Student: This target surface poses a mixed chemical problem: polar backbone groups that want hydrogen-bond partners, nonpolar patches that want to be covered, and charges of both signs close together. The target is the HTH LytTR-type domain-containing protein from Cytophagales, and the binder is a nanobody. Here are the two chains, each numbered sequentially from its first residue.
Target: MNHFSLSQHPGVHIGAHTRVQITEIVYCEGDRNYTHVHFVRRPKLTLSVTMRVLHERLGEQGFLRISRSAVVNLDYIAHYDSRQVILRNGLALPIARRRRKQVQSALESIF
Starting nanobody: QVQLQESGGGLVQPGGSLRLSCAASGFTSSVLLYRWYRQAPGEEREFVAFIVSDTGVTNYADSVKGRFTISRDNGKNTLYLQMNSLKPEDTAVYFCVARFPGLRFSWGQGTQVTVSS

Predicted complex (target, then binder):
């Protein structure tokens, strides 16, 4: 991918006059009416949009909702089991019980 | 893409050790992480270990923690799996895997490890 620099793409508008490259985002964390966007190399950004709206803006491919409070960039999932995903930075995020079949099916297609 | 070639497999007695190598060539700078998987005959693939390319963070399956160590050399694009205290249940073909942005993967051909008296 780096042979086509991602800096040539305009990025995705996520709110608050902010455009980012998809590759900068690790995961999004829901907090009632706010969503926290966690990045690889910059401070987290808090947006006044719902997780659903943000997931739609990011695109259906590449990001997976694993719980009410988490949407994860699939490129940053290093491992998973029936109860959690483990990100490349070592962070473990739980998979909601009611989403386990759906999440497992999606992850099996890429692992 | 990246080309991966495993080596170092063989026959070993229970309690013995082996060191597997996986030589990587091609666009290795784009690799997000490297993995070892294994597959015994008639069984599904089993995760063994991963190492993150840029940070060196590692993780292991519970079945191998404390016995196996994943590592990389500092300049040769070579991935290692040091396997100590080997057991018959570790018998499998071992694969290294490179994962890239966009959910893309490259797999090696595999190297056979057999643990038997």
């Amino acid at each position: 991918m780096n042979h086509f620099s991602l800096s040539q793409h305009p990025g995705v508008h996520i709110g608050a006059h902010t455009r980012v490259q998809i590759t900068e985002i690790v995961y999004c964390e829901g907090d009632r009416n706010y969503t926290h966007v966690h990045f690889v190399r910059r401070p987290k950004l808090t947006l006044s949009v719902t997780m659903r709206v943000l997931h739609e803006r990011l695109g259906e491919q590449g990001f997976l909702r694993i719980s009410r409070s988490a949407v994860v960039n699939l490129d940053y999932i290093a491992h998973y089991d029936s109860r959690q995903v483990i990100l490349r930075n070592g962070l473990a995020l739980p998979i909601a019980r009611r989403r386990r079949k759906q999440v497992q099916s999606a992850l099996e297609s890429i692992f | 893409q990246v080309q991966l070639q495993e080596s170092g497999g063989g026959l070993v007695q229970p309690g013995g050790s082996l060191r597997l190598s996986c030589a990587a060539s091609g666009f290795t700078s784009s690799v997000l992480l490297y993995r070892w998987y294994r597959q015994a005959p008639g069984e599904e693939r089993e995760f063994v270990a991963f190492i993150v390319s840029d940070t060196g963070v590692t993780n292991y399956a519970d079945s191998v923690k404390g016995r196996f160590t994943i590592s990389r050399d500092n300049g040769k694009n070579t991935l290692y799996l040091q396997m100590n205290s080997l057991k018959p249940e570790d018998t499998a073909v071992y694969f290294c895997v490179a994962r890239f942005p966009g959910l893309r993967f490259s797999w090696g051909q595999g190297t056979q490890v057999t643990v038997s008296s």

Tutor: Everything we say here about structure or binding is computed; nothing has been measured. In the starting model, the binder's CDR1, CDR2 and CDR3 loops all reach the target. Binder L32 and L33 cover target D75, A78 and R88, while binder L103 packs against target L74 and I110. We'll take the substitutions in turn, each judged against the parent sequence, meaning the best design so far.

Student: Before I put R35M+R99W on the order sheet, tell me: does it hurt binding to the target?

Tutor: Yes, predicted binding suffers, so the parent sequence stays. In the parent, the R35 side chain in CDR1 hydrogen-bonds to the backbone of target A78 and packs on F111. In CDR3, the R99 side chain bonds to the backbone of L74, D75 and I77, though it sits near the like-charged R88. The model can't place either new side chain reliably. One plausible reason is that methionine can't hydrogen-bond through its side chain as arginine does, but the pair can't be separated.

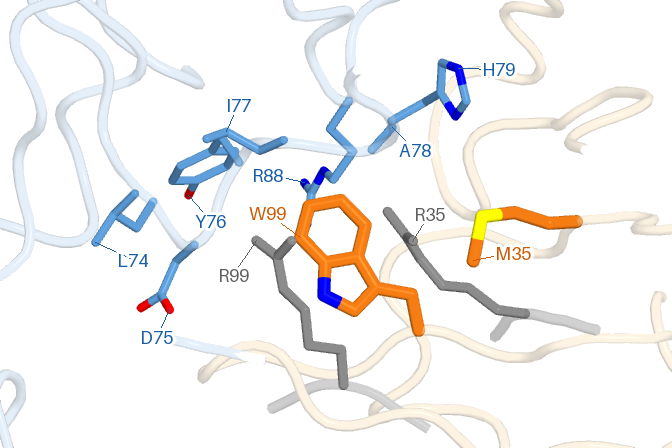
Close-up of R35M and R99W, with old side chains gray, new ones orange and target residues, including D75, A78 and R88, blue. The close-ups each come from a single predicted structure, whose polar contacts are dashed; the text goes by what most predictions agree on, which may be fewer bonds.

Student: Comment on whether R104K+F105H favours or disfavours binding to the target.

Tutor: It is predicted to favour binding, and this variant becomes the parent sequence. Both positions are in CDR3. Residue 104 has no steady target contact before or after. F105 packs on target I110, whereas H105 hydrogen-bonds to that residue's backbone through its side chain. Nearby, binder R99 gives up its contacts with D75 and is no longer close to R88. Less repulsion between those two arginines may help, though the contacts can't divide credit between the substitutions.

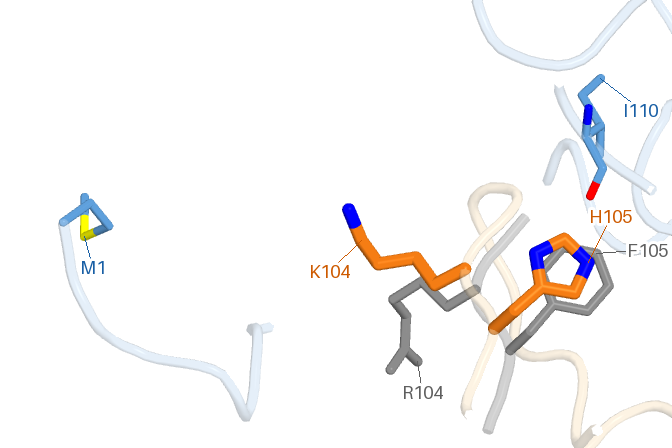
Close-up of R104K and F105H beside target I110.

Student: Is the R35N+N59S variant predicted to bind the target more strongly?

Tutor: No, it appears comparable, and the parent sequence is kept. N35 only grazes target A78, losing arginine's bond to the backbone there and its packing on F111. In CDR2, N59 packs on target I86, but S59 has no steady contact. Both new side chains are smaller, which fits the lost contacts. Why that costs nothing overall, the contacts don't say.

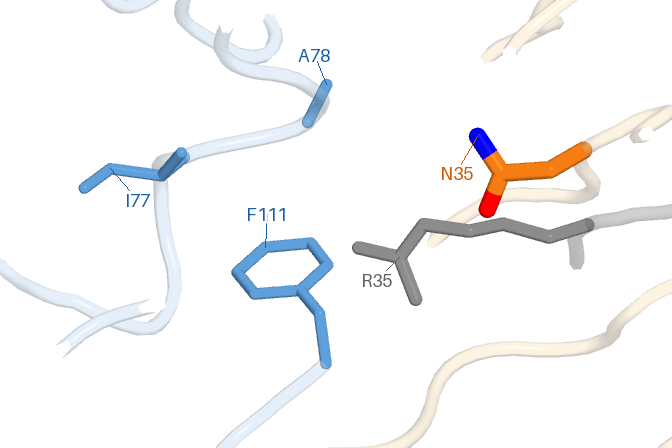
Close-up of R35N near target I77, A78 and F111.

Student: State how the G102K substitution alters the interaction between the binder and the target.

Tutor: The interaction is predicted to be essentially unaltered, so the parent sequence stands. G102, in CDR3, uses its own backbone to hydrogen-bond with target D75, and K102 does the same. Since the bond doesn't depend on the side chain, it can survive the change, which probably explains the neutral result.

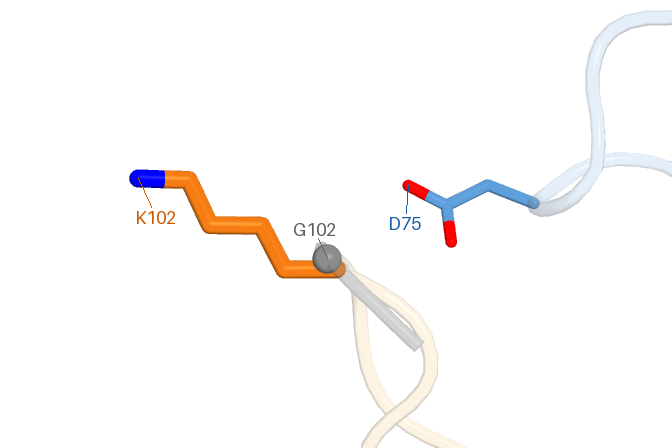
Close-up of G102K beside target D75.

Student: Is the binding of the binder to the target lower or higher after F100Y?

Tutor: Neither; it is predicted to be essentially the same, and the parent sequence is unchanged. Residue 100 lies in CDR3 and makes only slight contact with target D75, as phenylalanine or as tyrosine. Both are aromatic and similar in size, so the added hydroxyl probably finds little to do here.

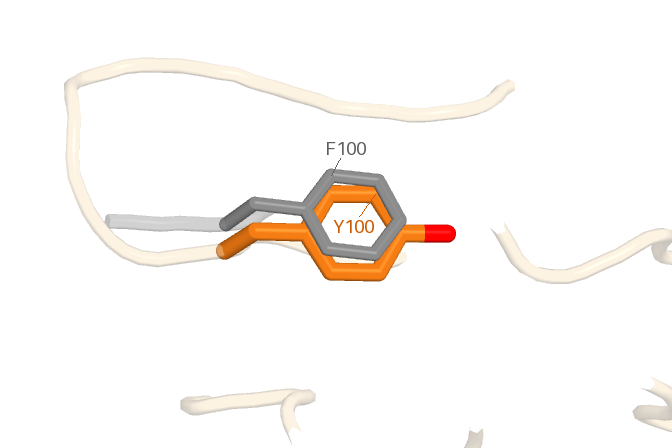
Close-up of F100Y, with no target residue close enough to be drawn.

Student: How does R99I alter the way the binder recognises the target?

Tutor: Recognition is predicted to worsen greatly, and the parent sequence is retained. In this parent, the R99 side chain hydrogen-bonds to the backbone of target I77 and packs on F111. I99 has no reliable modelled position, so there are no new contacts to compare. Isoleucine has neither arginine's charge nor its hydrogen-bonding ability, a likely reason for the loss. Here the substitution stands alone, so the result belongs to position 99.

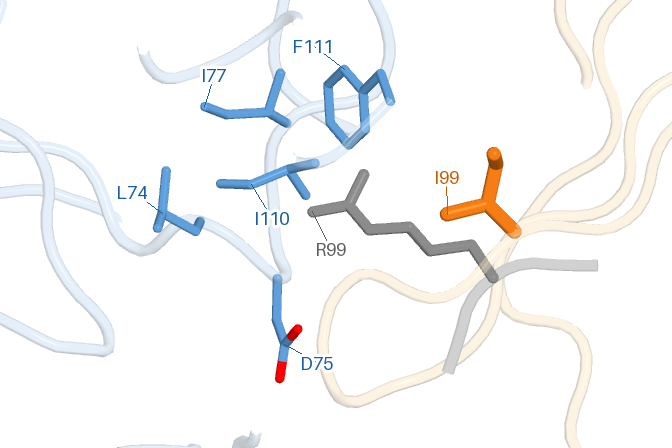
Close-up of R99I, with target D75, I77 and F111 among the residues drawn.

Student: Before I put L32R+P101D on the order sheet, tell me: does it hurt binding to the target?

Tutor: Yes, it is predicted to bind less well, and the parent sequence remains. L32 in CDR1 packs on target D75 and R88, while P101 in CDR3 only brushes D75. Neither replacement is placed with confidence. Each brings a charge near a target residue of the same sign, R32 near R88 and D101 near D75, so repulsion may contribute. The two effects can't be told apart.

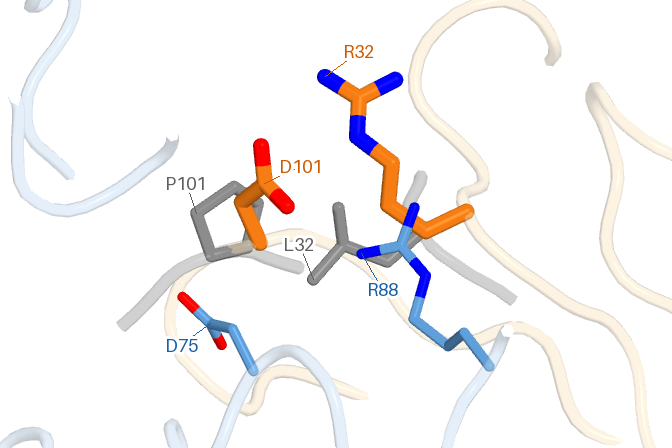
Close-up of L32R and P101D near target D75 and R88.

Student: Comment on whether S30D+F50N+V57I favours or disfavours binding to the target.

Tutor: It is predicted to favour binding strongly, and it becomes the new parent sequence. D30, in CDR1, has no steady target contact, and neither did S30. In CDR2, F50 packs on target A78, H79 and I86; N50 instead hydrogen-bonds to the backbone of A78 through its side chain. V57 merely grazes R88, while I57 packs on N89. Around them, binder T55 gains a side-chain bond to the backbone of R88, N59 now packs on H79, and H105 loses its bond to I110. A polar side chain at 50 may suit the exposed backbone, but the gain belongs to the set.

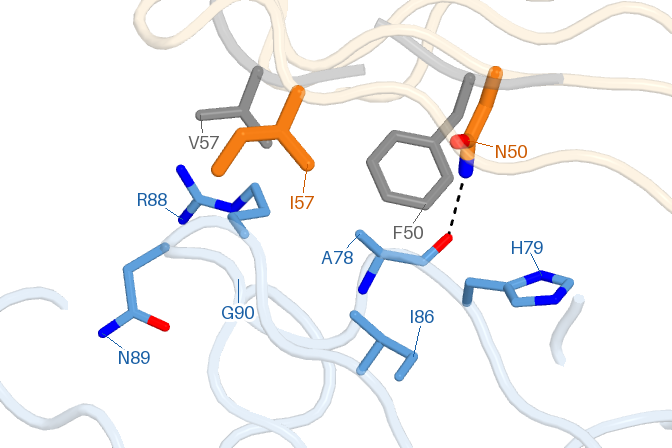
Close-up of F50N and V57I, with target A78, H79, R88 and N89 among the residues drawn.

Student: Is the L33H+T55D+L103I variant predicted to bind the target more strongly?

Tutor: No, it appears to bind far more weakly, and the parent sequence holds. L33 packs on target A78 and R88; T55 bonds to the backbone of R88; L103 packs on L74 and I110 while its own backbone bonds to D75. None of the three replacements has a trustworthy position. Exchanging leucine for the more polar histidine at 33 may weaken nonpolar packing, but no single substitution can be blamed.

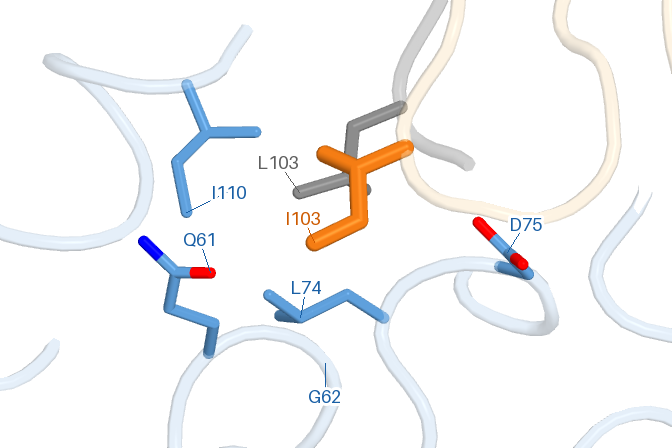
Close-up of L103I, with target L74, D75 and I110 among the residues drawn.

Student: State how the R99T substitution alters the interaction between the binder and the target.

Tutor: The interaction is predicted to stay about as strong, so the parent sequence doesn't change. By now R99 only packs on target F111, and T99 has no steady contact. Binder R35 also lets go of A78 and F111. In return, L103 packs on F111 and H105 bonds to the backbone of I110. Those gains may offset the losses. R99I fared far worse, but in an earlier parent, so the comparison isn't clean.

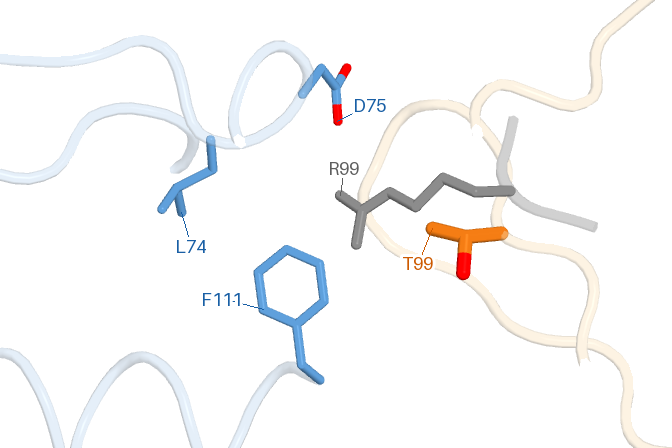
Close-up of R99T, with target L74, D75 and F111 drawn.

Student: Is the binding of the binder to the target lower or higher after L32A+G102V?

Tutor: Lower, by a wide margin in the prediction; the parent sequence stays. L32 packs on target D75 and R88, but A32 just grazes R88. V102 keeps the backbone bond to D75 that G102 makes. Elsewhere, binder R99 gains a bond to the backbone of D75, while L33 loses its packing on R88 and R35 its bond to A78. Alanine's smaller nonpolar surface is a reasonable suspect, though valine came along with it.

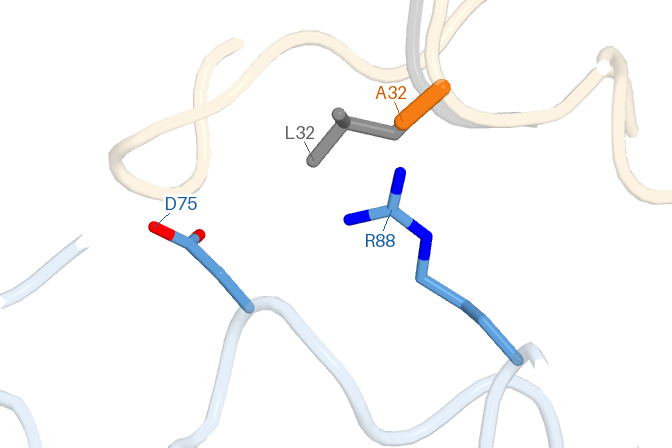
Close-up of L32A near target D75 and R88.

Student: How does I57Q+R99L+H105I alter the way the binder recognises the target?

Tutor: Recognition is predicted to become much worse, and the parent sequence is kept. I57 packs on target N89; Q57 instead bonds to the backbone of L87 and G90. R99 packs on F111, which L99 scarcely reaches, and residue 105 makes slight contact with I110 either way. Binder L33 also loses R88, and R35 loses its bond to A78. The new glutamine bonds apparently don't repay the lost packing, but the three substitutions can't be separated.

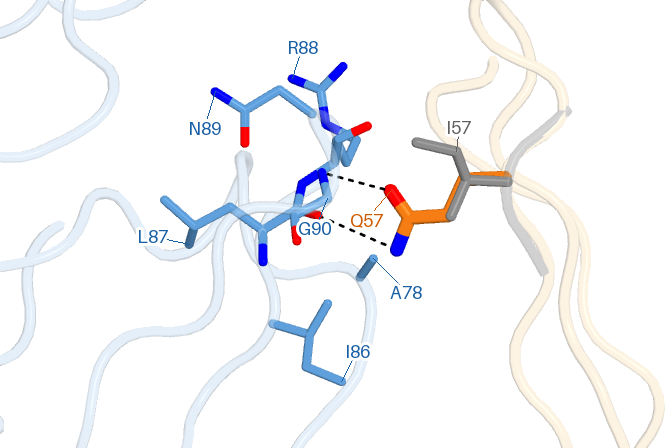
Close-up of I57Q, with target L87, N89 and G90 among the residues drawn.

Student: Before I put N59W+R99T+G102E on the order sheet, tell me: does it hurt binding to the target?

Tutor: Yes, predicted binding suffers badly, and the parent sequence remains. W59 packs on target H79 and I86, where N59 packs on H79 alone. T99 loses F111, and E102 keeps the backbone bond to D75. H105 gains a bond to I110, but R35 loses A78 and T55 loses R88. R99T was neutral by itself in this same parent, so it is unlikely to explain the drop alone. E102 puts a negative charge near D75, which may repel it, but W59 could matter too.

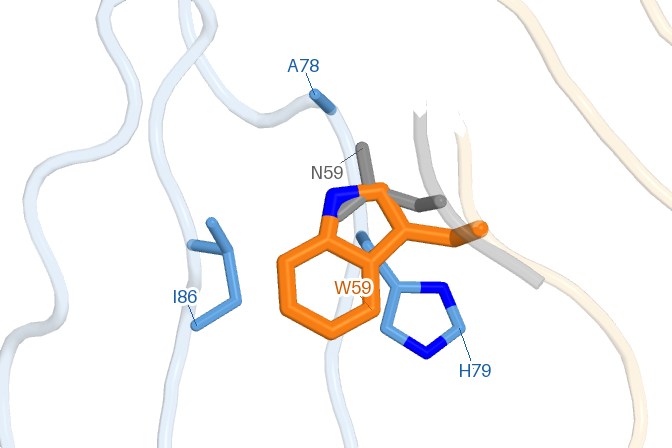
Close-up of N59W near target A78, H79 and I86.

Student: Comment on whether R35Q favours or disfavours binding to the target.

Tutor: It is predicted to favour binding, and this variant becomes the parent sequence. R35 bonds to the backbone of target A78 and packs on F111; Q35 has no steady target contact at all. Meanwhile, binder L103 gains packing on F111. That nonpolar contact may help, but the contacts don't fully explain why losing arginine's own is an improvement.

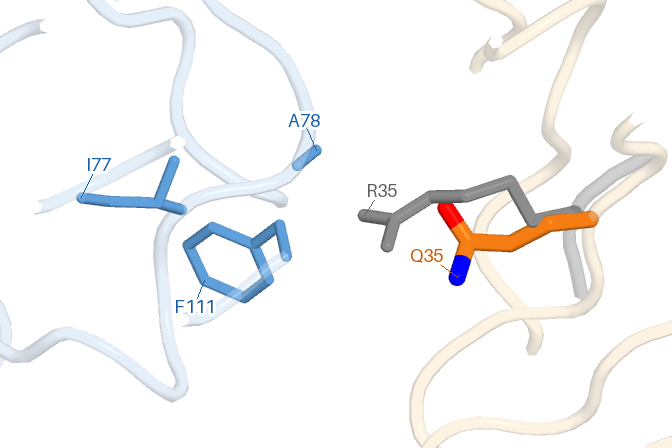
Close-up of R35Q near target I77, A78 and F111.

Student: Is the H105Y variant predicted to bind the target more strongly?

Tutor: No, it appears comparable, so the parent sequence stays. H105 only lightly touches target I110 and F111, and Y105 does likewise. Both side chains are aromatic and can hydrogen-bond, which may be why the swap matters little.

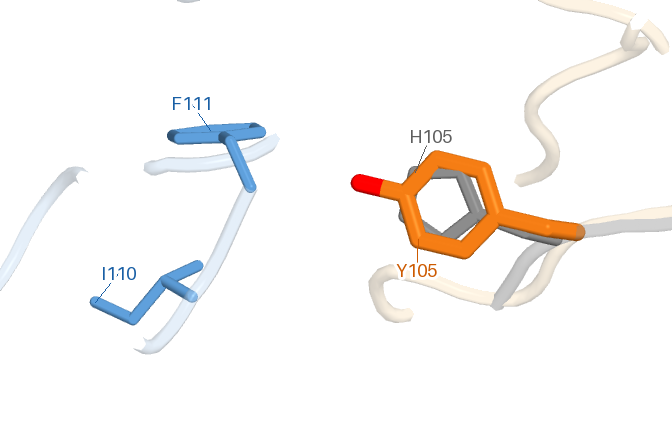
Close-up of H105Y near target I110 and F111.

Student: State how the D30S+R99V+K104R substitution alters the interaction between the binder and the target.

Tutor: The interaction is predicted to be diminished, and the parent sequence is retained. Positions 30 and 104 have no steady target contact before or after. R99, which again bonds to the backbone of I77 and packs on F111, gives way to V99, which holds neither. Valine's side chain can't hydrogen-bond, so position 99 is the likeliest source of the loss, though not a proven one.

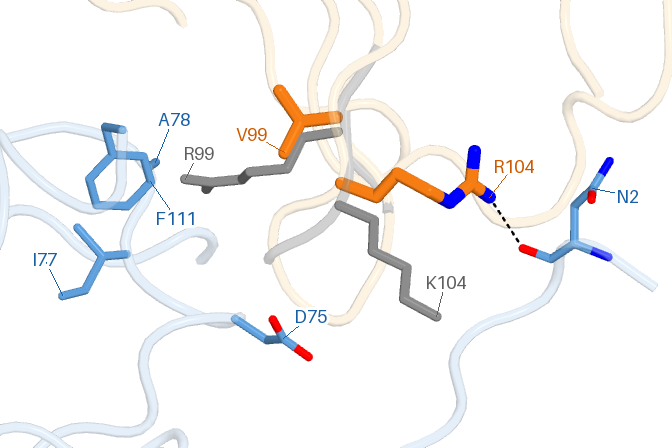
Close-up of R99V and K104R, with target I77 and F111 among the residues drawn.

Student: Is the binding of the binder to the target lower or higher after R99Y+G102A?

Tutor: Much lower, according to the prediction, so the parent sequence stands. The binder also settles in a different pose. Y99 packs on target H79 instead of holding I77 and F111, and A102 lacks the backbone bond to D75 that G102 makes. Tyrosine lacks arginine's positive charge, which may matter, but the shifted pose and the paired substitutions prevent a clear assignment.

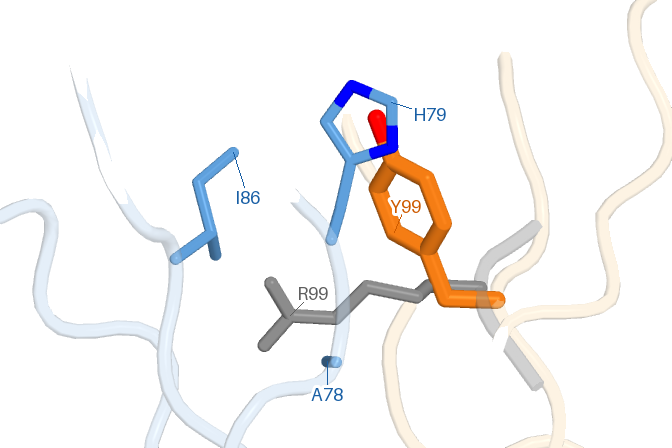
Close-up of R99Y, with the old binder laid onto the new pose and target A78, H79 and I86 drawn.

Student: Which sequence is the overall best, then?

Tutor: The parent sequence that came from R35Q. It is predicted to bind far better than the starting nanobody, and its modelled interface is confident.
Final nanobody: QVQLQESGGGLVQPGGSLRLSCAASGFTSDVLLYQWYRQAPGEEREFVANIVSDTGITNYADSVKGRFTISRDNGKNTLYLQMNSLKPEDTAVYFCVARFPGLKHSWGQGTQVTVSS

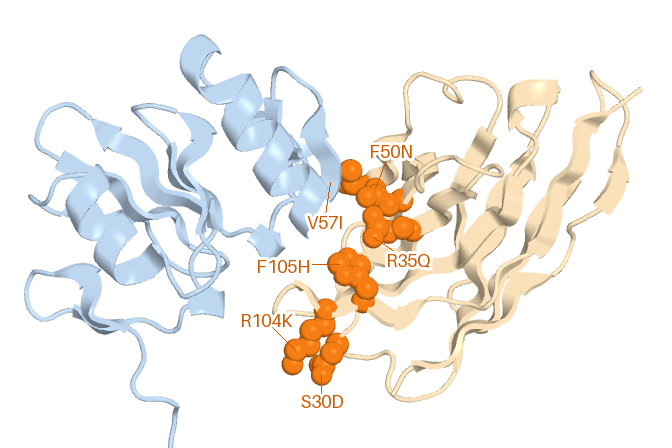
The whole final complex, with the target pale blue, the binder pale orange and the side chains that differ from the start shown as orange spheres.

Student: So what does this target want from a binder?

Tutor: The predictions favor nonpolar side chains at L32 and L33, covering D75, A78 and R88, and at L103, against L74, I110 and F111. Polar, charged or smaller replacements at 32 and 33 appear only in losing combinations, as does isoleucine at 103. F47 on H79 and V52 on R88 also contribute packing, but were never varied.

Position 99 favors arginine, which can reach the backbone of I77 and pack on F111. Avoid isoleucine there; leucine, valine, tryptophan and tyrosine also lost, though always in company. Threonine was tolerated alone, but only before R35Q.

In CDR2, N50 and T55 offer polar side chains to the target's backbone, while I57 packs on N89. N50 and I57 arrived together, so their separate worth is unknown. N59 adds packing on H79, and tryptophan there appeared only in a losing set.

At 102, protect the backbone bond to D75. Glycine is the safe choice and lysine was neutral, whereas valine, glutamate and alanine came only with losses. Position 35 favors glutamine and doesn't need arginine's contacts. Positions 100 and 105 are forgiving: phenylalanine or tyrosine at the first, histidine or tyrosine at the second. Above all, be wary of new charges beside D75 or R88 that match their sign, and don't assume that an extra contact means better predicted binding.